Biochemist: How does an antibody grip a surface that mixes acidic side chains, hydrophobic groups and backbone available for hydrogen bonding? That is the problem at this site on a transcriptional regulator from Gallaecimonas.

The target sequence is: MNQSLQFLDAAVFDEASGSIRLDATFNGWRIPCYFHASWFDESQLLAAQADDLINREQLRMEDVIEEALAAEALDVQGELHFD

The starting antibody Fv is: VH: QVQLQESGPGLVKPSETLSLTCTVSGGSISSGGYYWGWIRQPPGKGLEWIGSIDYRGRTNYNPSLKSRVTISVDTSKNQFSLKMNSMTAADTAVYYCARTLHVRVRDVTDRYLSVSKYWGQGTLVTVSS VL: QSALTQPPSVSGAPGQRVAISCTGSSANIGAGNYVHWYQQLPRTAPKLLIYGNSNRPSGVPDRFSGSQSGTSASLVITGLQPEDEADYFCQSYDNSLNLLVFGTGTKVTVL

Predicted starting complex, target first:
């Protein structure tokens, strides 16, 4: 596996999707990655929860992103989605 | 590399409960956002998914087995376990544990990539008097 | 229990091409869910051979290839070798059961 995966930006709550977004940079390309409510065992995510969830879960988020990139699971918009 | 190893008794009497444990090494159940699954294979036959658990204890079971199956996780021991009640001869099989990646690929419709890359070596469980 | 349908066996001489079909339903392969293939040598655990319909993990020879169309998928082995004699299972995700679903398995015999 190529080792040029980086997480240069902070994870944030994405209002438009109601998810937590963590962007990866892979081989120089930006890959938006979205973690939806069920991934956190929630029925809905609220912006007020985001910092706490990110603090607790970011290493897990990064790990599954790496595996999904190895599996070439990008959608047609070049994004990853986790439930 | 992540490695999985099944352990438990190889012989179970009819009507009794099977109890198996999968020990994970080279990685951590609590550090990854994966599903930890149990699969079985009767001798000379195909593979049947039993169910899975994540690090938080969230389970998903095969509906045909759900009434008899309990999967649990102990993140402090880096283990997850299978209990299956009311065993019969039809339950004789090799039992595997595995780590599963589950990703939603959003195209025109949602499509799922769900794959088990890491498997244990398997343990034969025989149900016999 | 839903299973993906595979032929029970296929055979070929060394150097030949064999193909293994995997037929699902609108709830799994037909829903666009990805197909994976596992090779199982005698008395060993399944090993991931093809993932995401057509991708080979590192270390898998390029004589193995996969494809998907409609409700079906196919694994093709070209240049068949004696060490390819094994059981092969396809696997997908079933939306109606929310579970992984495996194929019935195909024994490849090298003549």
């Amino acid at each position: 596996m190529n080792q040029s995966l980086q997480f240069l930006d902070a994870a944030v709550f994405d209002e438009a999707s109601g998810s937590i977004r963590l962007d990866a940079t892979f081989n120089g390309w930006r890959i938006p990655c979205y973690f939806h409510a069920s991934w956190f065992d929630e029925s809905q995510l609220l912006a007020a929860q985001a910092d706490d969830l990110i603090n607790r879960e970011q290493l897990r988020m990064e790990d599954v992103i790496e595996e999904a990139l190895a599996a070439e699971a990008l959608d047609v918009q070049g994004e990853l989605h986790f439930d | 590399q992540v490695q999985l190893q099944e352990s438990g008794p190889g012989l179970v009497k009819p009507s009794e409960t099977l109890s198996l444990t999968c020990t994970v090494s080279g990685g951590s159940i609590s550090s990854g956002g994966y599903y930890w699954g149990w699969i079985r294979q009767p001798p000379g036959k195909g593979l049947e998914w039993i169910g899975s658990i994540d690090y938080r204890g969230r389970t998903n079971y095969n509906p045909s087995l759900k009434s008899r199956v309990t999967i649990s996780v102990d993140t402090s021991k880096n283990q997850f376990s299978l209990k299956m009640n009311s065993m019969t001869a039809a339950d004789t099989a090799v039992y595997y544990c595995a780590r599963t990646l589950h990703v939603r690929v959003r195209d025109v419709t949602d499509r799922y990539l769900s794959v088990s890359k890491y498997w244990g070596q398997g343990t034969l469980v025989t149900v016999s008097s | 229990q839903s299973a993906l349908t595979q032929p029970p066996s296929v055979s070929g001489a060394p150097g030949q091409r064999v193909a293994i079909s995997c037929t699902g339903s609108s709830a799994n392969i037909g829903a666009g869910n990805y197909v994976h293939w596992y090779q199982q040598l005698p008395r060993t655990a399944p090993k991931l051979l093809i993932y995401g319909n057509s991708n080979r993990p590192s270390g898998v020879p390029d004589r193995f290839s996969g494809s998907q169309s409609g409700t079906s998928a196919s694994l093709v082995i070209t240049g068949l070798q004696p060490e390819d004699e094994a059981d092969y299972f396809c696997q997908s995700y079933d939306n109606s059961l929310n579970l992984l679903v495996f194929g019935t398995g195909t024994k490849v015999t090298v003549l």

Structural biologist: Every structure here, and every gain, loss or tie, is computed rather than measured. Binder residues carry VH or VL, numbered sequentially along each chain; unprefixed residues are the target's. Each variant is built on the running best and compared with it.

Biochemist: Judge VH G32N + VH L101N: does binding drop?

Structural biologist: Yes, it is predicted to drop. VH G32 grazes R60 and D63, while VH L101 rests against E67. Asparagine may crowd the first site or be too polar for the second, but the variant has no reliable pose to check.

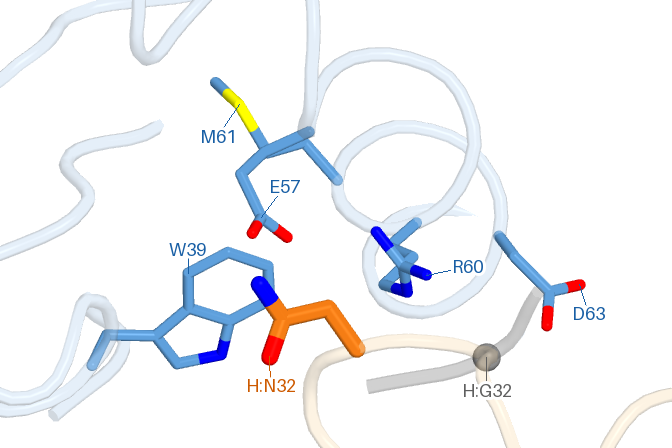
VH G32N laid onto the earlier pose near W39, R60 and D63, with the old side chain gray, the new orange and target residues blue. In every panel, a dashed line is a polar contact in that particular model; the description keeps to bonds found in a majority of the models.

Biochemist: How's binding affected by VH S30N + VH Y55E + VH R58Q?

Structural biologist: Negatively, by prediction. Beforehand, VH S30 hydrogen-bonds through its backbone to R60, VH Y55 to E57, and VH R58 to the S38 backbone. The new arrangement is uncertain, though glutamate beside E57 could be repelled.

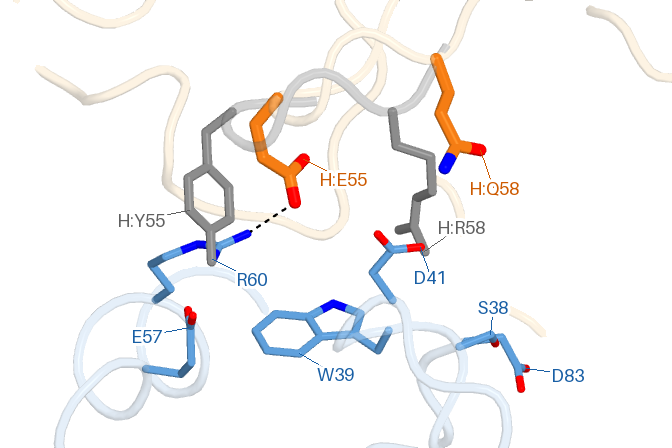
VH Y55E + VH R58Q near S38, E57 and R60.

Biochemist: How does VH Y118H fare against the running best?

Structural biologist: It is predicted to fare worse. VH Y118 has no lasting target contact and the variant cannot be placed confidently, so contacts don't explain this.

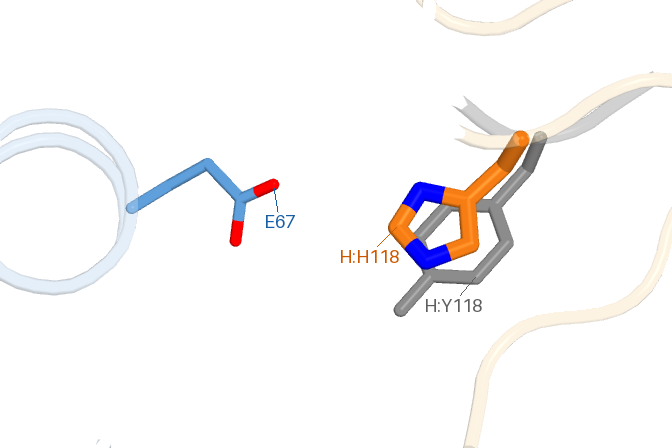
VH Y118H with E67.

Biochemist: Does VH S30W + VH Y34M + VH R104T cost us anything?

Structural biologist: Yes, predicted binding is lost, and the pose is unclear. VH S30 originally bonds to R60, VH Y34 hydrogen-bonds to D63, and VH R104 forms a salt bridge with D83. Losing the hydroxyl or the charge could hurt, as could tryptophan's bulk.

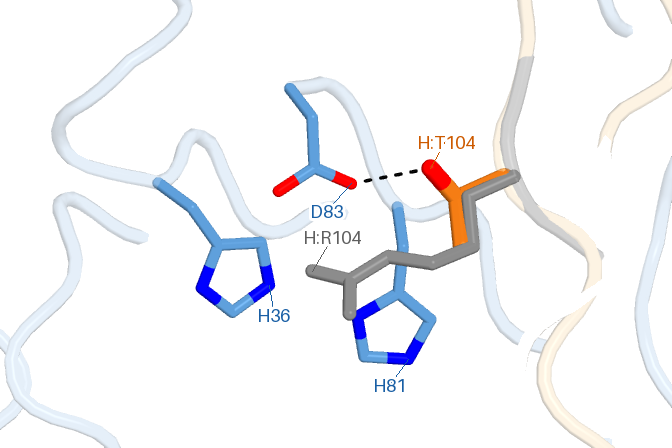
VH R104T near H36, H81 and D83.

Biochemist: What would you expect from VH R106S?

Structural biologist: Expect much stronger binding; this becomes the running best. The arginine lies against D75 and H81, whereas serine makes a backbone-to-backbone hydrogen bond with E79. A smaller side chain may let the loop pair more closely with that target strand.

The whole pose shifts. VH S31 now meets R60, VH L101 meets A68, and VH V103 meets L80. Meanwhile VH Y34 gives up packing and a hydrogen bond with D63, and VH Y35 loses its bond to the D83 backbone.

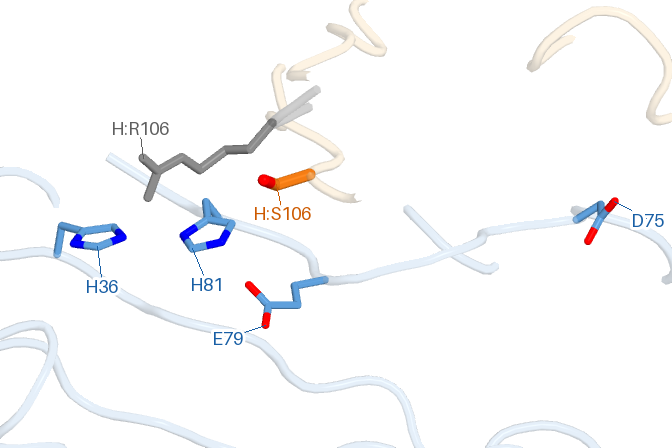
VH R106S near D75, E79 and H81.

Biochemist: Judge VH Y35F + VH L113R: does binding drop?

Structural biologist: Yes, predicted binding drops sharply. VH Y35 only brushes D83, as VH L113 does A68, and no dependable pose emerges afterward. Such light contacts hardly explain so large a loss.

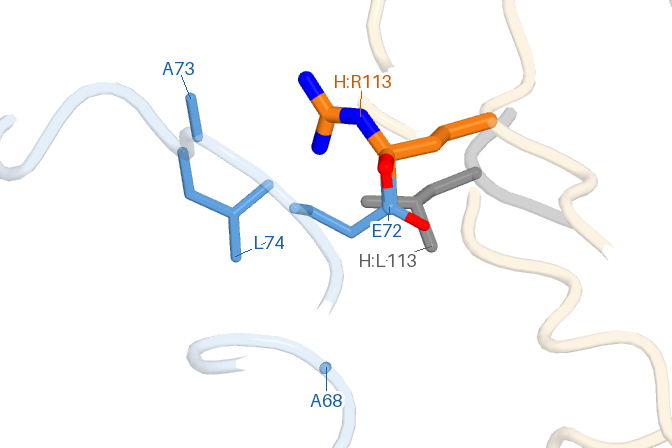
VH L113R near A68, E72, A73 and L74.

Biochemist: How's binding affected by VH V108G + VL Y51L?

Structural biologist: Positively, in the prediction, and both changes carry forward. The framework residue VL Y51 touches A70 and A71 and hydrogen-bonds to the A70 backbone; leucine keeps only the A71 packing. VH position 108 has no persistent contact either way. Glycine might ease the loop's turn, but the contacts leave the gain unexplained.

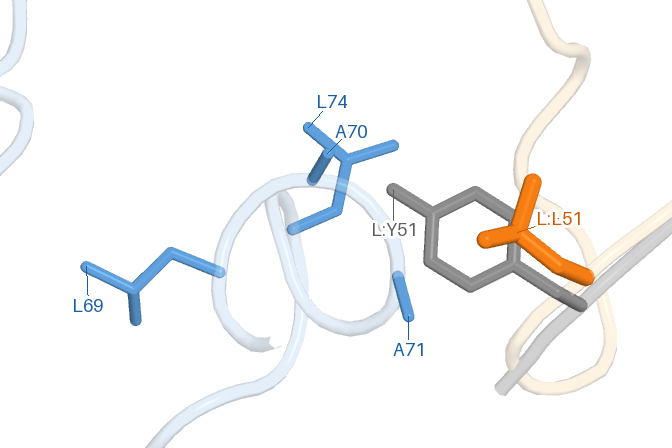
VL Y51L near A70 and A71.

Biochemist: Briefly, how does VL L100Q fare?

Structural biologist: It is modelled as faring worse. Neither leucine nor glutamine steadily engages the target, so any cause is presumably indirect.

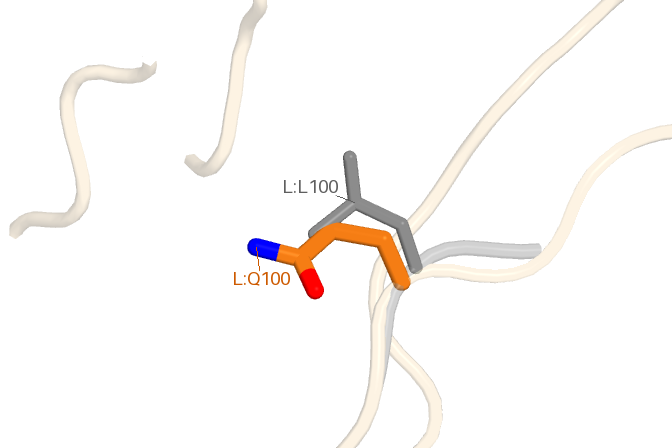
VL L100Q, with no target residue close enough to draw.

Biochemist: Does VH T109G + VH L113Y + VH K117N cost any binding?

Structural biologist: No cost; predicted binding roughly holds, and the running best stays. VH Y113 lies against A73 and L74, where leucine only skims A71. VH N117 hydrogen-bonds to E67, which the lysine just grazes here, and VH position 109 remains unengaged. Extra contacts need not add up to a better design.

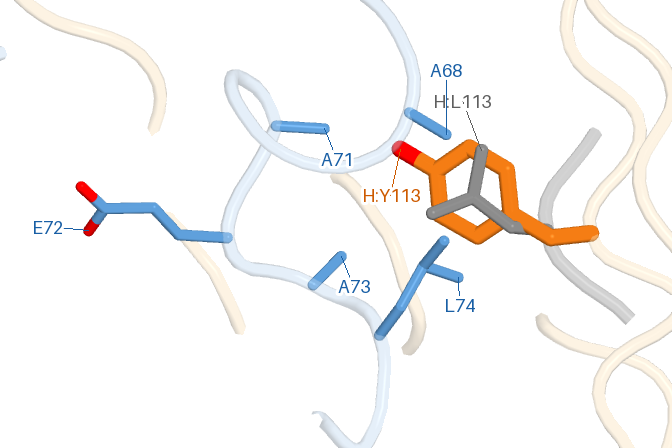
VH L113Y near A71, A73 and L74.

Biochemist: What would you expect from VH S31P + VH S106T?

Structural biologist: Expect weaker binding, likely. Proline presses on R60 more than serine does, and threonine retains the backbone bond to E79, so no lost contact accounts for it. Proline's rigidity or threonine's branching might strain its loop.

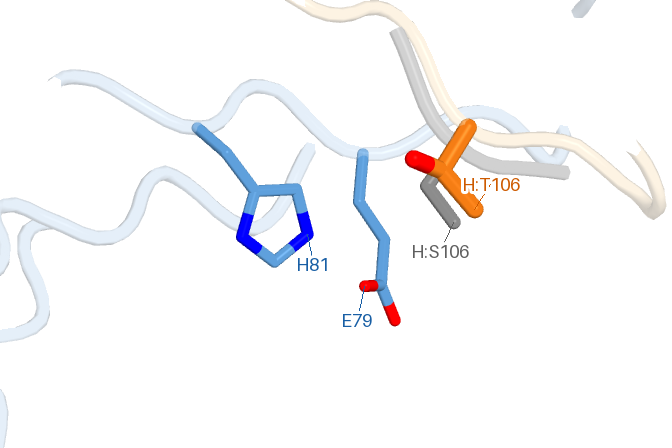
VH S106T near E79 and H81.

Biochemist: Judge VH G33S + VH Y55F + VH R99Q: does binding drop?

Structural biologist: Yes, it is predicted to fall steeply. VH R99 forms a salt bridge with E67, while neutral glutamine finds no steady partner. That is the likeliest cause, though it isn't isolated. VH S33 skims W39 and V64 as glycine does, and VH F55 trades a light touch on W39 for packing against D41.

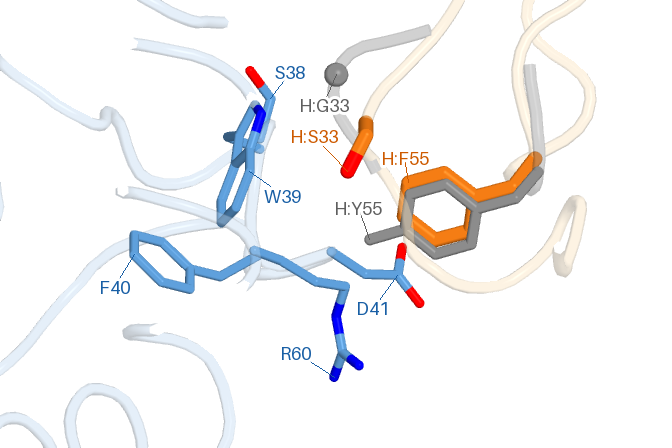
VH Y55F + VH G33S near W39, D41 and R60.

Biochemist: How's binding affected by VH V103L + VH R104K?

Structural biologist: Very negatively, as computed. VH V103 nestles against L80 and F82, while VH R104 pairs backbones with H81 and charges with D83. The variant has no trustworthy pose. Since both changes preserve chemical class, exact shape probably matters along this strand.

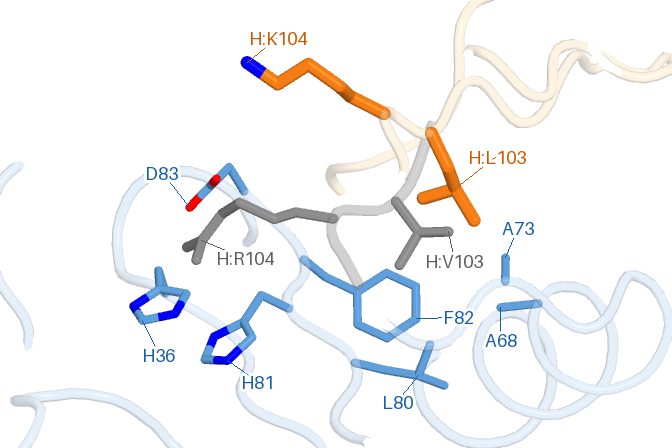
VH V103L + VH R104K near L80, H81, F82 and D83.

Biochemist: How does VH R56L + VH R104L + VH D107R compare with the running best?

Structural biologist: It is predicted to fare far worse, with its placement unresolved. VH R56 hydrogen-bonds to the S38 backbone and lies against D41, and VH R104 pairs with D83. Leucine side chains offer neither charge nor hydrogen bonds, a plausible cause. VH D107 only brushes Q77 and G78, though reversing its charge could contribute.

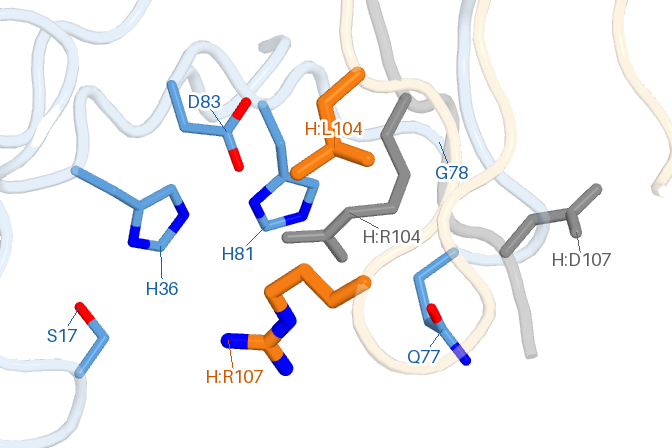
VH R104L + VH D107R near Q77, G78, H81 and D83.

Biochemist: Does VH Y55W + VL Y34E + VL G52S cost us anything?

Structural biologist: No, it gains predicted binding, and all three changes carry forward. VH Y55 scarcely reaches W39, whereas the broader tryptophan ring lies against W39 and R60. VL S52 adds a hydrogen bond to the A71 backbone that glycine lacks. VL position 34 has no regular contact before or after.

Elsewhere, VH G32 gains a backbone hydrogen bond to R60, and VH R56 and VH R58 bond to the backbones of D83 and S38 respectively, while VH Y34 leaves V64. Fuller packing and new hydrogen bonds may both help, but no single change can take the credit.

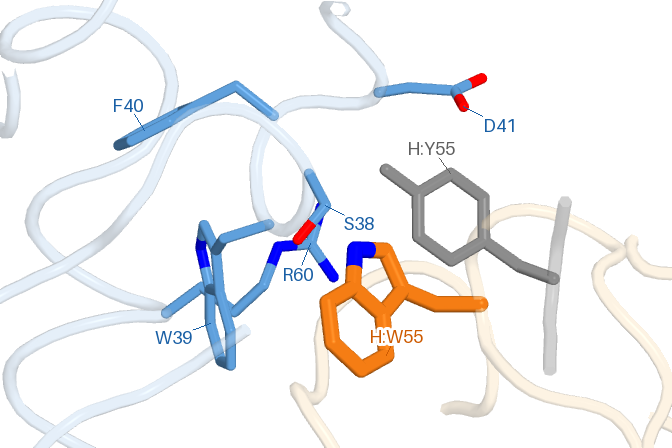
VH Y55W near W39 and R60.

Biochemist: What would you expect from VH Y35S + VH L101M + VL N55D?

Structural biologist: Expect much weaker binding. VL N55 hydrogen-bonds to the A71 backbone and aspartate doesn't, plausibly because its side chain cannot donate. VH S35 loses tyrosine's faint contact with D83, while VH M101 keeps leucine's packing on E67 and A68. VH G32 and VH W55 also lose their interactions with R60, so the damage may be distributed.

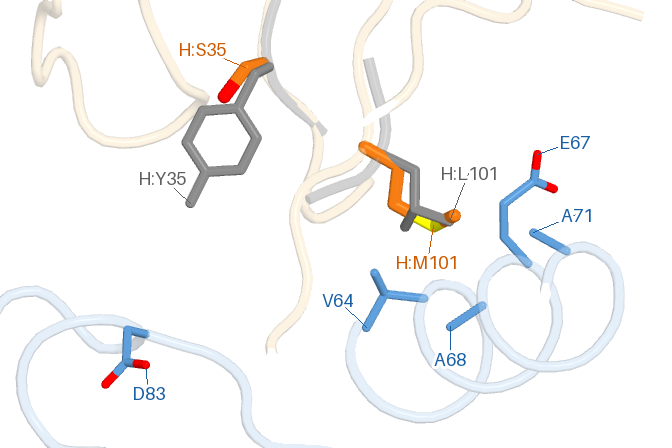
VH L101M + VH Y35S near E67, A68 and D83.

Biochemist: Judge VH R56K + VH L101I: does binding drop?

Structural biologist: Yes, modelled binding drops. VH R56 bonds to the backbones of S38 and D83 and rests on W39 and D41; lysine merely skims that area. Arginine's forked hydrogen-bonding group may supply something charge alone cannot. VH I101 keeps leucine's contacts and adds V64, but it could share the blame, and VH Y34 loses a D63 hydrogen bond present in the running best.

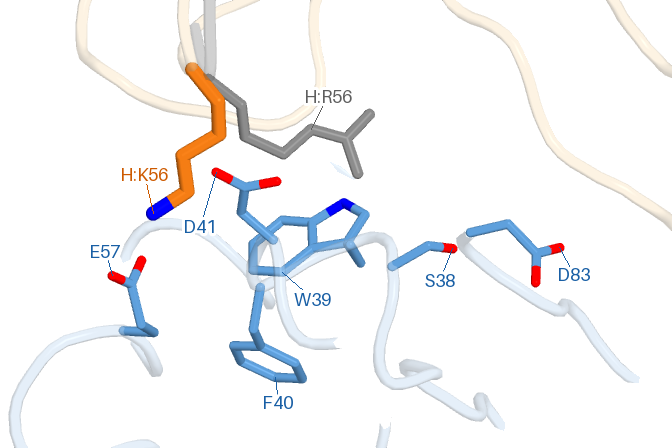
VH R56K near S38, W39, D41 and D83.

Biochemist: How's binding affected by VH R111K + VL L51V?

Structural biologist: By prediction it isn't, really, so the running best stays. Valine sits against A71 just as leucine does. VH K111 lightly touches E72, where the arginine has no stable contact.

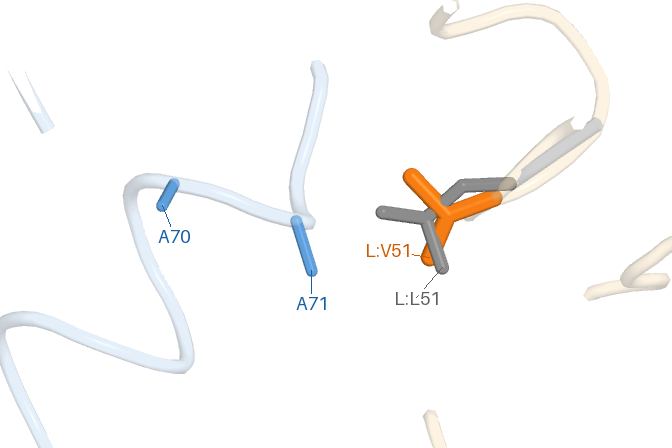
VL L51V near A70 and A71.

Biochemist: Which design is best overall?

Structural biologist: The one carrying VH Y55W + VH R106S + VH V108G + VL Y34E + VL Y51L + VL G52S. It is predicted to bind far better than the start, with a confidently modelled interface.

Its sequence is: VH: QVQLQESGPGLVKPSETLSLTCTVSGGSISSGGYYWGWIRQPPGKGLEWIGSIDWRGRTNYNPSLKSRVTISVDTSKNQFSLKMNSMTAADTAVYYCARTLHVRVSDGTDRYLSVSKYWGQGTLVTVSS VL: QSALTQPPSVSGAPGQRVAISCTGSSANIGAGNEVHWYQQLPRTAPKLLILSNSNRPSGVPDRFSGSQSGTSASLVITGLQPEDEADYFCQSYDNSLNLLVFGTGTKVTVL

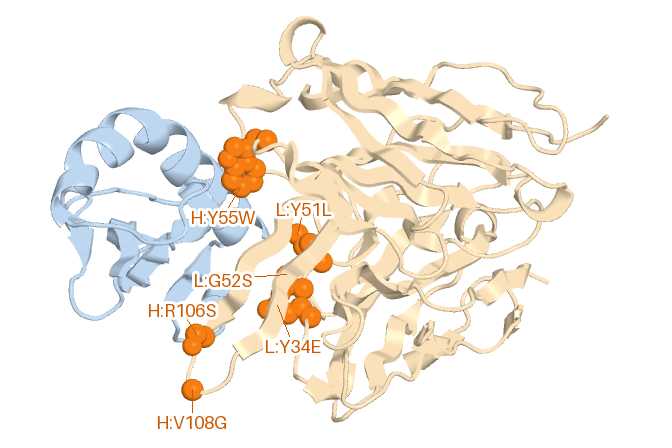
The whole final complex, with the target pale blue, the binder pale orange and side chains that differ from the start as orange spheres.

Biochemist: So what does this target want from a binder?

Structural biologist: The predictions favor a VH CDR3 that pairs with the target strand: small VH S106 against the E79 backbone, compact hydrophobic VH V103 and VH V105 on L80, and VH R104 engaging H81 and D83. At the helix, VH R99 and VH K117 meet E67 with positive charge, VH L101 covers E67 and A68, and VH Y34 hydrogen-bonds to D63.

The favored design also sets a broad aromatic, VH W55, against W39 and R60, with the backbone of VH S30 through VH G32 holding R60. VH R56 and VH R58 donate hydrogen bonds to target backbone. Around A71, leucine or valine serves at VL position 51, alongside neutral hydrogen-bonding VL S52 and VL N55.

Most changes come in groups, so individual roles remain inferences. Still, the predictions argue against neutralizing the interface arginines, assuming lysine can replace them, putting acids at VH or VL position 55, or treating a residue as free to change just because it doesn't touch the target.